Fitting a nanobody to the helices of hemerythrin

A helical surface poses an awkward chemical problem: its backbone hydrogen bonds are mostly spoken for, so a binder must work largely with side chains. The site considered here, on a bacterial hemerythrin, mixes aromatic and aliphatic residues with glycines and charged groups. A nanobody has to cover the greasy parts without stranding a charge away from water.

Target sequence: MPIKWTEDLATGVNEIDDQHKELFKMINELLDACNKGKGREMIDKVILFLSDYVIHHFGTEERLMTRYNYPQSQSHKSQHQYFLRGYSDLKKELEISEERLIAIIGTNQLLSDWLINHIGKVDKALGEFLKTKI

Starting nanobody: QVQLVESGGGLVQAGGSLRLSCVVSGSLFFLANYGWYRQAPGKQRELVAAIGLRGDTKYVDSVKGRFTISKDNAKKTVYLQMNSLKPEDTADYFCNLQNIFDPDDQVWGQGTQVTVSS

The predicted pose of the binder on its target:
């Protein structure tokens, strides 16, 4: 179930759009590692790299929201915080899951669905605002 | 598609016990937060108990010490053990699944009726 970035997801802010494309790529790399039967240590490293990049990306958006006084920043940041809490809990559950590979693939699908929806509803609104300021 | 099917409701005397079950079908049992809600006639649906992905639990004050939420990953089932039942516990009880990334993305069961007679 690879995800595909499409132009209708573009926010119009290059830094944000580039990071969204990189996130799609990393999500697909995790799926590919699972499908190719990579060892547990390699899959864990891919998960860690993806996790760090999500935090980096949220940091980018939040710094831009702060710099330009985005009116909906608290609501947007709250979605990031909720996601990070859920993602942290999920990673811990994956460590003890008896069907770990199935759980990782399911997690990757949940992440993909969340990302597409978050971009379309919240990140695009931020992009429209930022284009009036940058 | 995720489906939630509740069972175990019924008529019980005050002071009695019931165990509600919520069988989850489809994918994602391990990847969600679950709760039991209830709705008495003419009242709003209210949270009774919740259990997180990692097993942490929450209860509304009126049921603390009397109700216990739990889950069985192998059976893909969420339970509500209800002890020391009171007439005030009479309601339709609903199982709820909440997406761990989005609290507004929820799935509901059809409900099971609990009637506590005095």
């Amino acid at each position: 179930m690879p995800i595909k970035w499409t132009e209708d997801l573009a926010t119009g802010v290059n830094e944000i759009d580039d990071q969204h494309k990189e996130l799609f790529k990393m999500i697909n790399e995790l799926l590919d590692a699972c499908n190719k039967g990579k060892g547990r240590e390699m899959i864990d490293k891919v998960i860690l790299f993806l996790s760090d990049y999500v935090i980096h990306h949220f940091g980018t958006e939040e710094r831009l929201m702060t710099r330009y006084n985005y009116p909906q920043s608290q609501s947007h940041k709250s979605q990031h915080q909720y996601f990070l809490r859920g993602y942290s809990d999920l990673k811990k559950e994956l460590e003890i899951s008896e069907e770990r590979l199935i759980a990782i693939i399911g997690t990757n699908q949940l992440l993909s669905d969340w990302l597409i929806n978050h971009i379309g509803k919240v990140d695009k609104a931020l992009g429209e605002f930022l284009k009036t300021k940058i | 598609q995720v489906q939630l099917v509740e069972s175990g409701g019924g008529l019980v005397q005050a002071g009695g016990s019931l165990r509600l079950s919520c069988v989850v079908s489809g994918s994602l049992f391990f990847l969600a937060n679950y709760g039991w809600y209830r709705q008495a006639p003419g009242k709003q649906r209210e949270l009774v108990a919740a259990i997180g992905l990692r097993g942490d639990t929450k209860y509304v004050d009126s049921v603390k010490g009397r109700f216990t939420i739990s889950k069985d990953n192998a059976k893909k089932t969420v339970y509500l053990q209800m002890n020391s039942l009171k007439p005030e516990d009479t309601a339709d009880y609903f199982c709820n699944l909440q997406n761990i990334f989005d609290p507004d993305d929820q799935v509901w069961g059809q409900g099971t009726q609990v009637t506590v007679s005095s």

Every structure and every effect on binding described here is computed, not measured. Residues are numbered sequentially along each chain, not by an antibody scheme. Each step mutates the parent, meaning the best design so far, and is compared with it.

At the outset, the nanobody's CDR1 loop lies against target Leu90, Gly106 and Leu110. CDR2 reaches Asp89, Leu90, Lys92 and Glu93, while CDR3 covers Tyr82, Gly86 and the hydrophobic residues around Trp114.

Could Leu31→Ile in CDR1, together with Gln98→Asp in CDR3, cost the binder some of its grip on the target?

Prediction: Yes, the grip loosens greatly, and no reliable complex emerges. In the parent, Leu31 rests against target Leu90, Gly106 and Leu110, and Gln98 hydrogen-bonds to target Tyr82. Isoleucine branches closer to the backbone, while aspartate is shorter than glutamine and charged. Either could disturb the fit, and the starting design remains the parent.

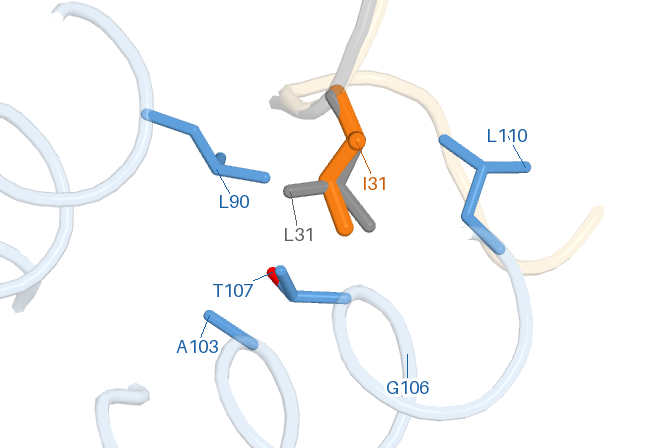
Leu31→Ile beside target Leu90, Gly106 and Leu110, with the old side chain in gray, the new one in orange and target residues in blue. The close-ups each come from a single predicted structure, whose polar contacts are dashed; the text follows the consensus of the predictions, so the two can differ.

Compared with the parent, does a version with Phe30→Val in CDR1 and Asp102→Ser in CDR3 bind better?

Prediction: No, binding is on a par. Neither residue at position 30 keeps a lasting hold on the target. Asp102 only grazes target Tyr82 and Asn117, and serine grazes Tyr82 and Trp114. Binder Leu28 shifts from target Leu110 to Gly106. Both mutations seem to lie at the margins, and neither is kept.

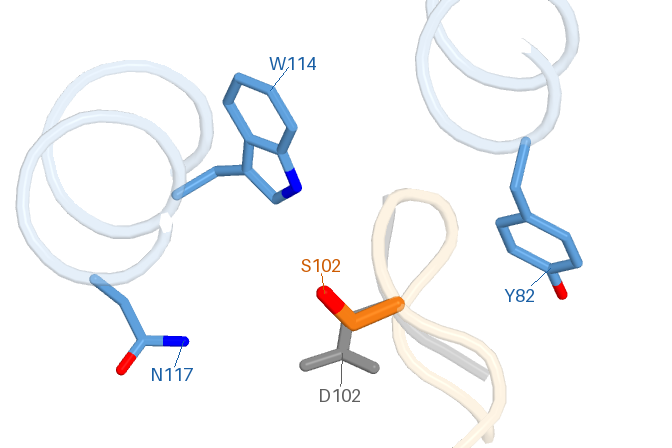
Asp102→Ser with target Tyr82, Trp114 and Asn117.

Do Asn33→Ile in CDR1 and Ile100→Gln in CDR3 tend to improve or spoil binding?

Prediction: They spoil it badly, leaving the nanobody without a dependable position. Asn33 hardly meets target Tyr82, but Ile100 lies on target Gly86 and Leu90. A polar amide may be a poor cover for that nonpolar spot, though the change at position 33 could also be responsible. Both are discarded.

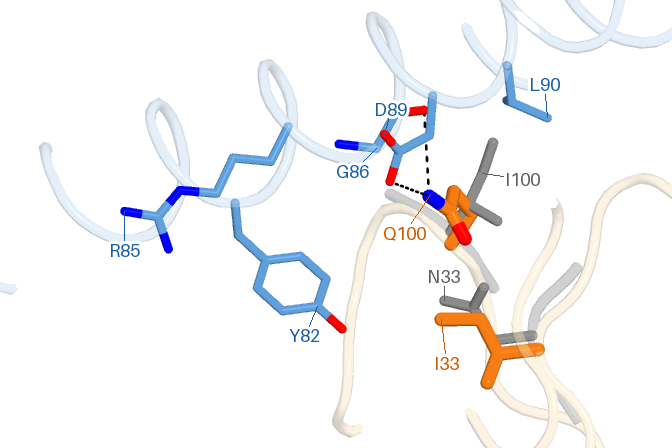
Ile100→Gln and Asn33→Ile with target Tyr82, Gly86, Asp89 and Leu90.

Could Phe101→Leu in CDR3 weaken the binder's hold?

Prediction: No, the hold stays as before. Phe101 nestles among target Phe83, Gly86, Tyr87, Leu110, Leu111 and Trp114, with a backbone hydrogen bond to Trp114. Leucine keeps that bond and most of the packing, trading Leu111 for Leu90, while binder Leu28 moves from target Leu110 to Gly106. The pocket apparently accepts hydrophobic bulk without requiring a ring. The parent is unchanged.

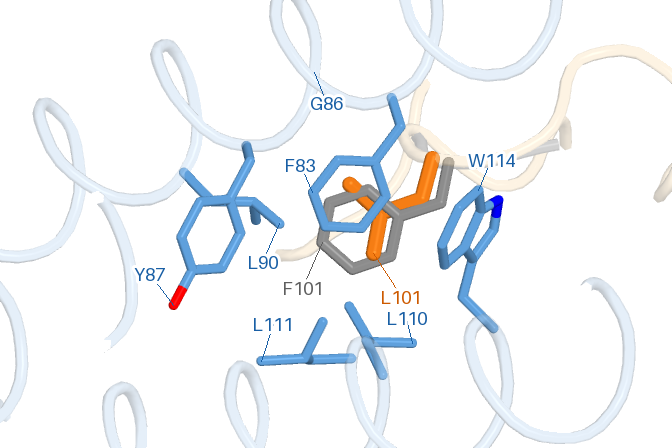
Phe101→Leu among target Phe83, Gly86, Tyr87, Leu90, Leu110, Leu111 and Trp114.

Is binding improved over the parent by Leu53→Asp in CDR2 and Asn99→Val in CDR3?

Prediction: No, it declines steeply, and no convincing arrangement is found. Leu53 leans on target Leu90 and Glu93, so aspartate would remove nonpolar packing and bring a negative charge near Glu93 and Asp89. That is a plausible cause, but valine replacing Asn99, which skims target Tyr82 and Leu110, may contribute. The pair is dropped.

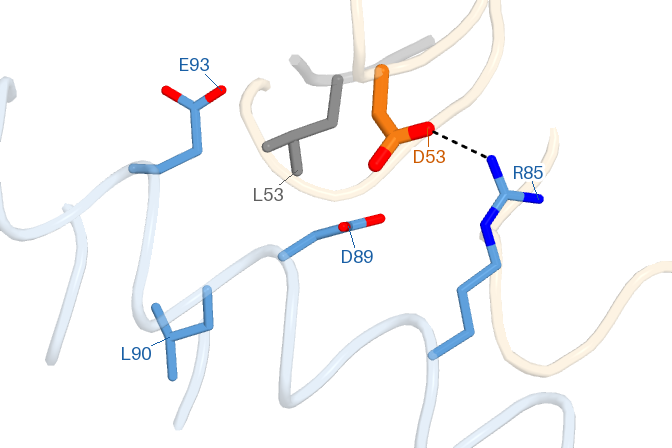
Leu53→Asp near target Arg85, Asp89, Leu90 and Glu93.

Do the CDR3 mutations Asp102→Asn and Pro103→Ala help or harm binding?

Prediction: They seem to do neither. Asparagine brushes target Tyr82 and Asn117 as aspartate does, and alanine takes over proline's packing against Tyr82. Binder Asn99 gains a backbone hydrogen bond to that tyrosine, with no evident benefit. Neither the charge nor the proline ring looks essential, and the parent stays.

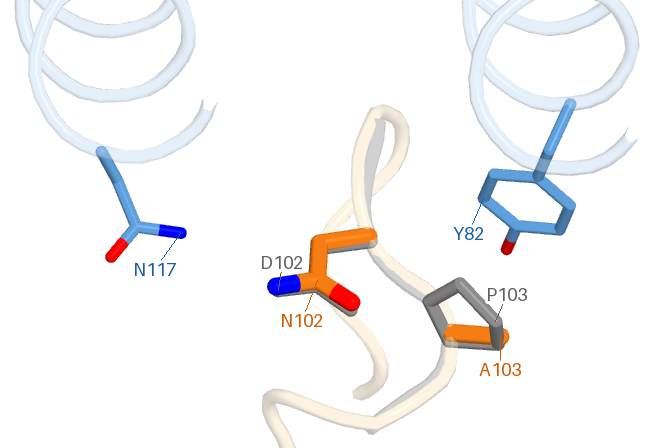
Asp102→Asn and Pro103→Ala with target Tyr82 and Asn117.

Could Leu53→Asp combined with Ile100→Arg loosen the grip?

Prediction: Yes, severely, and the complex can no longer be modelled with confidence. Both original side chains cover target Leu90, with Leu53 also meeting Glu93 and Ile100 meeting Gly86. Charged groups are costly to strip of water, so they probably make poor neighbors for this leucine. Their separate effects are unknown, and neither is retained.

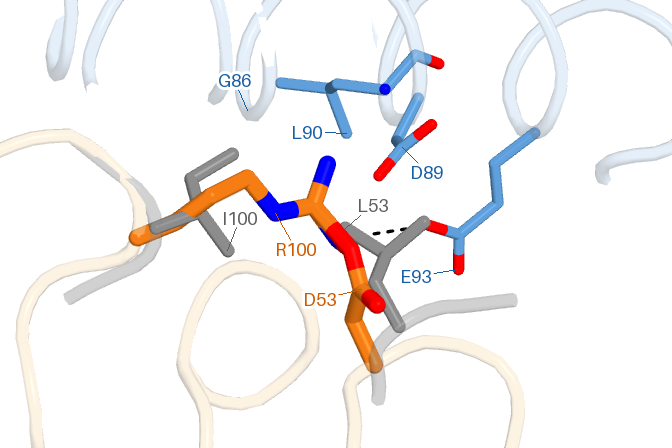
Ile100→Arg and Leu53→Asp around target Gly86, Asp89, Leu90 and Glu93.

Does a version with Gln98→Arg and Ile100→Pro in CDR3 bind better than the parent?

Prediction: Yes, binding improves. Arginine gives up glutamine's hydrogen bond to target Tyr82 and merely brushes it. Proline stays on target Leu90 but leaves Gly86. Binder Leu28 also loses target Leu110, and binder Leu53 loses Glu93, so these contacts do not explain the gain. Proline may stiffen the loop while keeping it nonpolar, but the credit belongs to the pair, which enters the new parent.

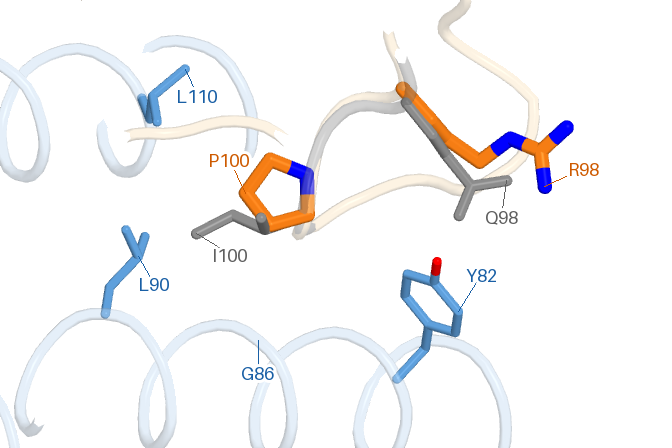
Ile100→Pro and Gln98→Arg with target Tyr82, Gly86, Leu90 and Leu110.

Does Leu31→Phe tend to strengthen or spoil binding?

Prediction: It spoils it drastically, and no credible binding mode remains. Leu31 fits between target Leu90, Gly106 and Leu110. Glycine has no side chain, which lets a partner come close to the helix, but a broad, rigid ring may be too much for that space. As the only mutation here, it shows that being hydrophobic is not enough. Leucine stays.

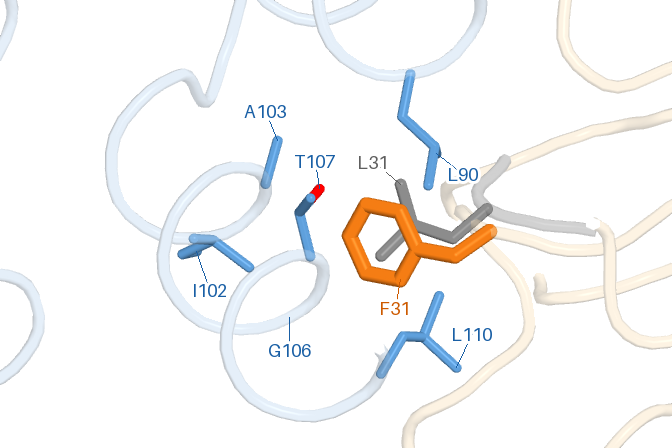
Leu31→Phe near target Leu90, Ala103, Gly106 and Leu110.

Could Arg54→Lys in CDR2, along with Phe101→Ala, cost the binder some of its hold?

Prediction: Yes, much of it, and the nanobody's placement becomes uncertain. In this parent, Arg54 lies against target Asp89, close to the like charge of Lys92, and lysine preserves that positive charge. Alanine would largely empty the pocket that Phe101 fills between target Phe83, Tyr87, Leu110 and Trp114. The cavity is the likelier culprit, although it is not tested alone. Both mutations are set aside.

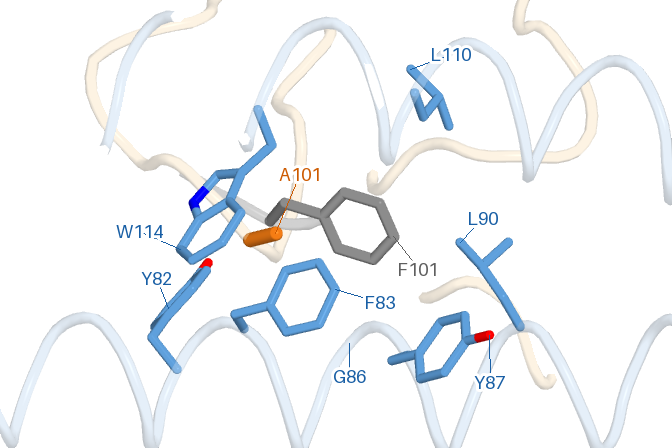
Phe101→Ala, laid onto the parent's pose, among target Phe83, Tyr87, Leu110 and Trp114.

Against the parent, is binding improved by Phe30→Ser together with Phe101→Leu?

Prediction: Yes, it is improved. Phe30 has come to rest on target Ala103 in this parent, and serine gives up that contact. Leu101 still fills the pocket, though without target Leu111 or the backbone bond to Trp114. Binder Leu53 regains target Glu93, while binder Leu31 loses Leu110. Phe101→Leu alone was neutral in the starting design, so the gain may come from serine, the combination or the altered CDR3. Both mutations are carried forward.

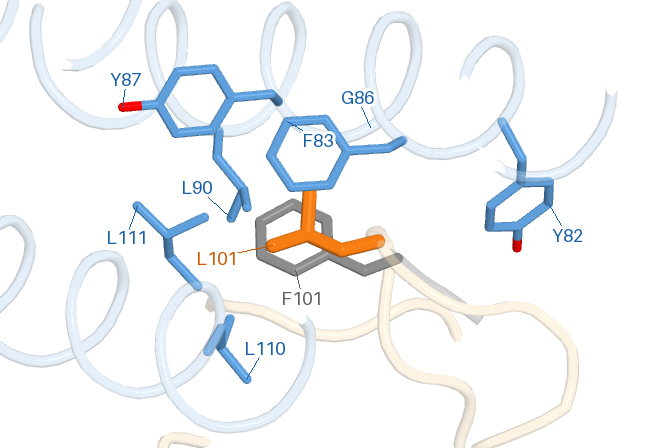
Phe101→Leu with target Phe83, Gly86, Tyr87, Leu90 and Leu110.

Does Asp102→Asn on its own improve or spoil binding?

Prediction: It appears to do neither. Asp102 now sits against target Trp114, whereas asparagine makes only glancing contact with Tyr82, Trp114 and Asn117. The negative charge again seems dispensable, and the parent keeps aspartate.

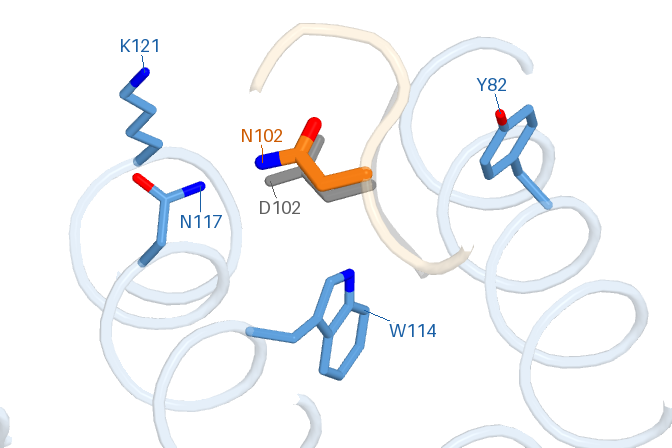
Asp102→Asn near target Tyr82, Trp114, Asn117 and Lys121.

Could Asn33→Tyr with Arg98→Lys weaken the grip?

Prediction: No, the grip is much as before. Both old residues skim target Tyr82. Tyrosine reaches a hydrogen bond with target Asp89, lysine makes no lasting contact, and binder Pro100 settles onto target Gly86. However, binder Leu53 loses target Glu93, and binder Arg54 loses both its packing on Asp89 and the salt bridge it now has to Glu93. Gains and losses may cancel, and the pair is not adopted.

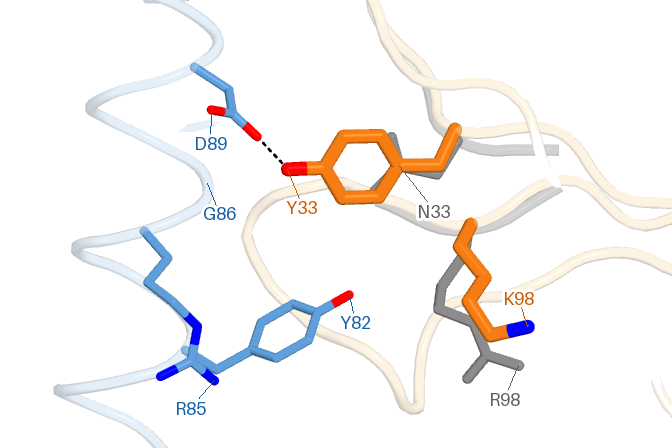
Asn33→Tyr and Arg98→Lys with target Tyr82, Arg85, Gly86 and Asp89.

Does the Arg54→Leu version bind better than the parent?

Prediction: No, binding falls sharply, with no trustworthy complex. Arg54 runs along target Asp89 and Lys92 and pairs with Glu93. Leucine offers these charged residues no polar partner. Since the previous step loses the salt bridge without overall harm, a long, charged side chain may matter more than any particular pairing. Arginine is retained.

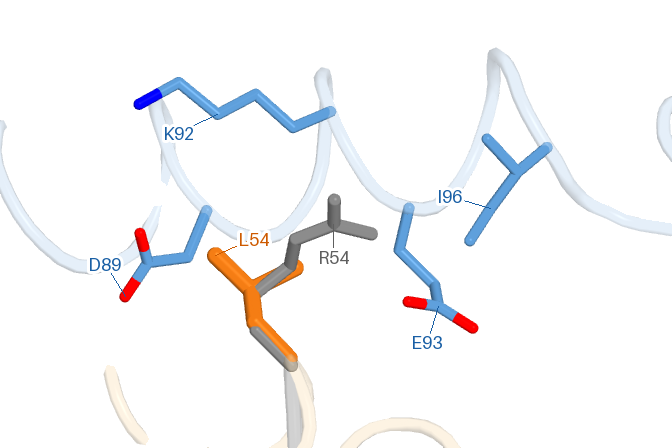
Arg54→Leu, laid onto the parent's pose, beside target Asp89, Lys92, Glu93 and Ile96.

Do Asn99→Ile and Asp102→Met tend to help or spoil binding?

Prediction: They spoil it greatly, and the nanobody finds no settled position. Asn99 lightly touches target Tyr82 and Leu110, and Asp102 rests on Trp114. Hydrophobic replacements might seem suited to such neighbors, but they could crowd or reshape CDR3. Valine at position 99 was also part of a damaging pair, which casts suspicion on branching there without proving it. Neither mutation is kept.

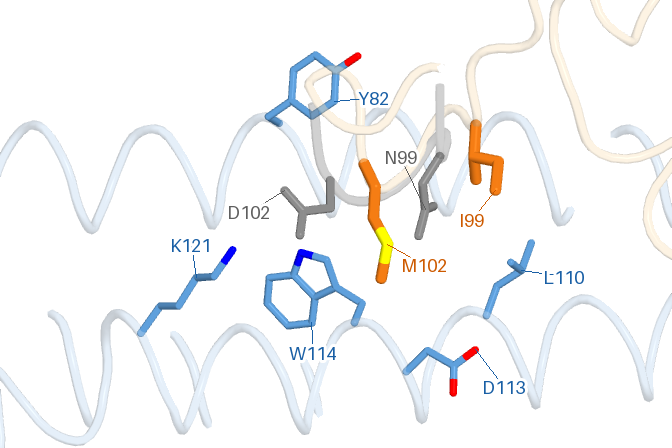
Asp102→Met and Asn99→Ile with target Tyr82, Leu110, Asp113 and Trp114.

Could Asn99→Ser cost the binder some of its grip?

Prediction: No, the grip tightens. Serine still grazes target Tyr82 but no longer reaches Leu110, so no new side-chain contact accounts for the gain. A smaller polar residue may let the loop settle more comfortably, which would also fit the results with valine and isoleucine. The mutation is kept.

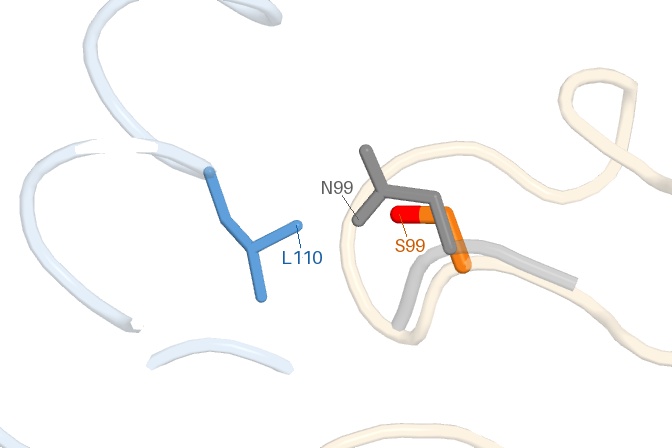
Asn99→Ser beside target Leu110.

This design is the overall best, carrying Phe30→Ser, Gln98→Arg, Asn99→Ser, Ile100→Pro and Phe101→Leu. It is predicted to bind far better than the start, with a confidently modelled interface in which Leu101 again has the backbone hydrogen bond to target Trp114.

Final nanobody: QVQLVESGGGLVQAGGSLRLSCVVSGSLFSLANYGWYRQAPGKQRELVAAIGLRGDTKYVDSVKGRFTISKDNAKKTVYLQMNSLKPEDTADYFCNLRSPLDPDDQVWGQGTQVTVSS

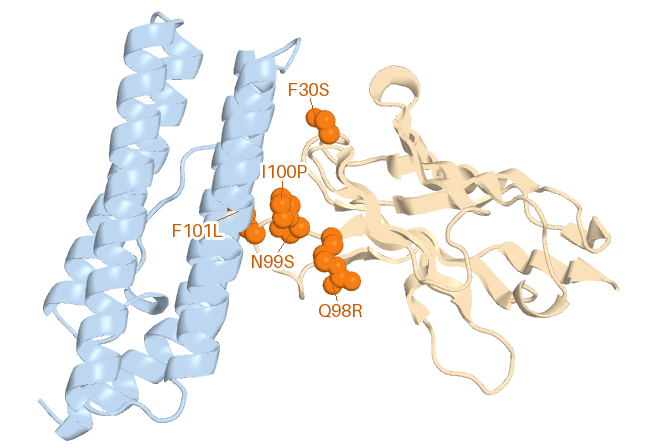
The final complex, with the target in pale blue, the binder in pale orange and side chains that differ from the start as orange spheres.

What, then, does this target want? The predictions favor a substantial hydrophobic side chain, leucine or phenylalanine, at binder position 101, in the pocket lined by target Phe83, Gly86, Tyr87, Leu110 and Trp114. They favor nonpolar cover for target Leu90 from binder Leu31, Leu53 and Pro100, and arginine at position 54 along the charged edge around target Asp89 and Lys92. Small, polar serine suits position 99. Ser30 and Arg98 belong to improved designs without individual credit, and position 102 accepts several small polar residues.

The clearest things to avoid are phenylalanine at position 31 and leucine at 54. With less certainty, because these mutations come in pairs, the predictions also disfavor polar or charged groups at 53 and 100, branched hydrophobic residues at 99, and shrinking 101 to alanine.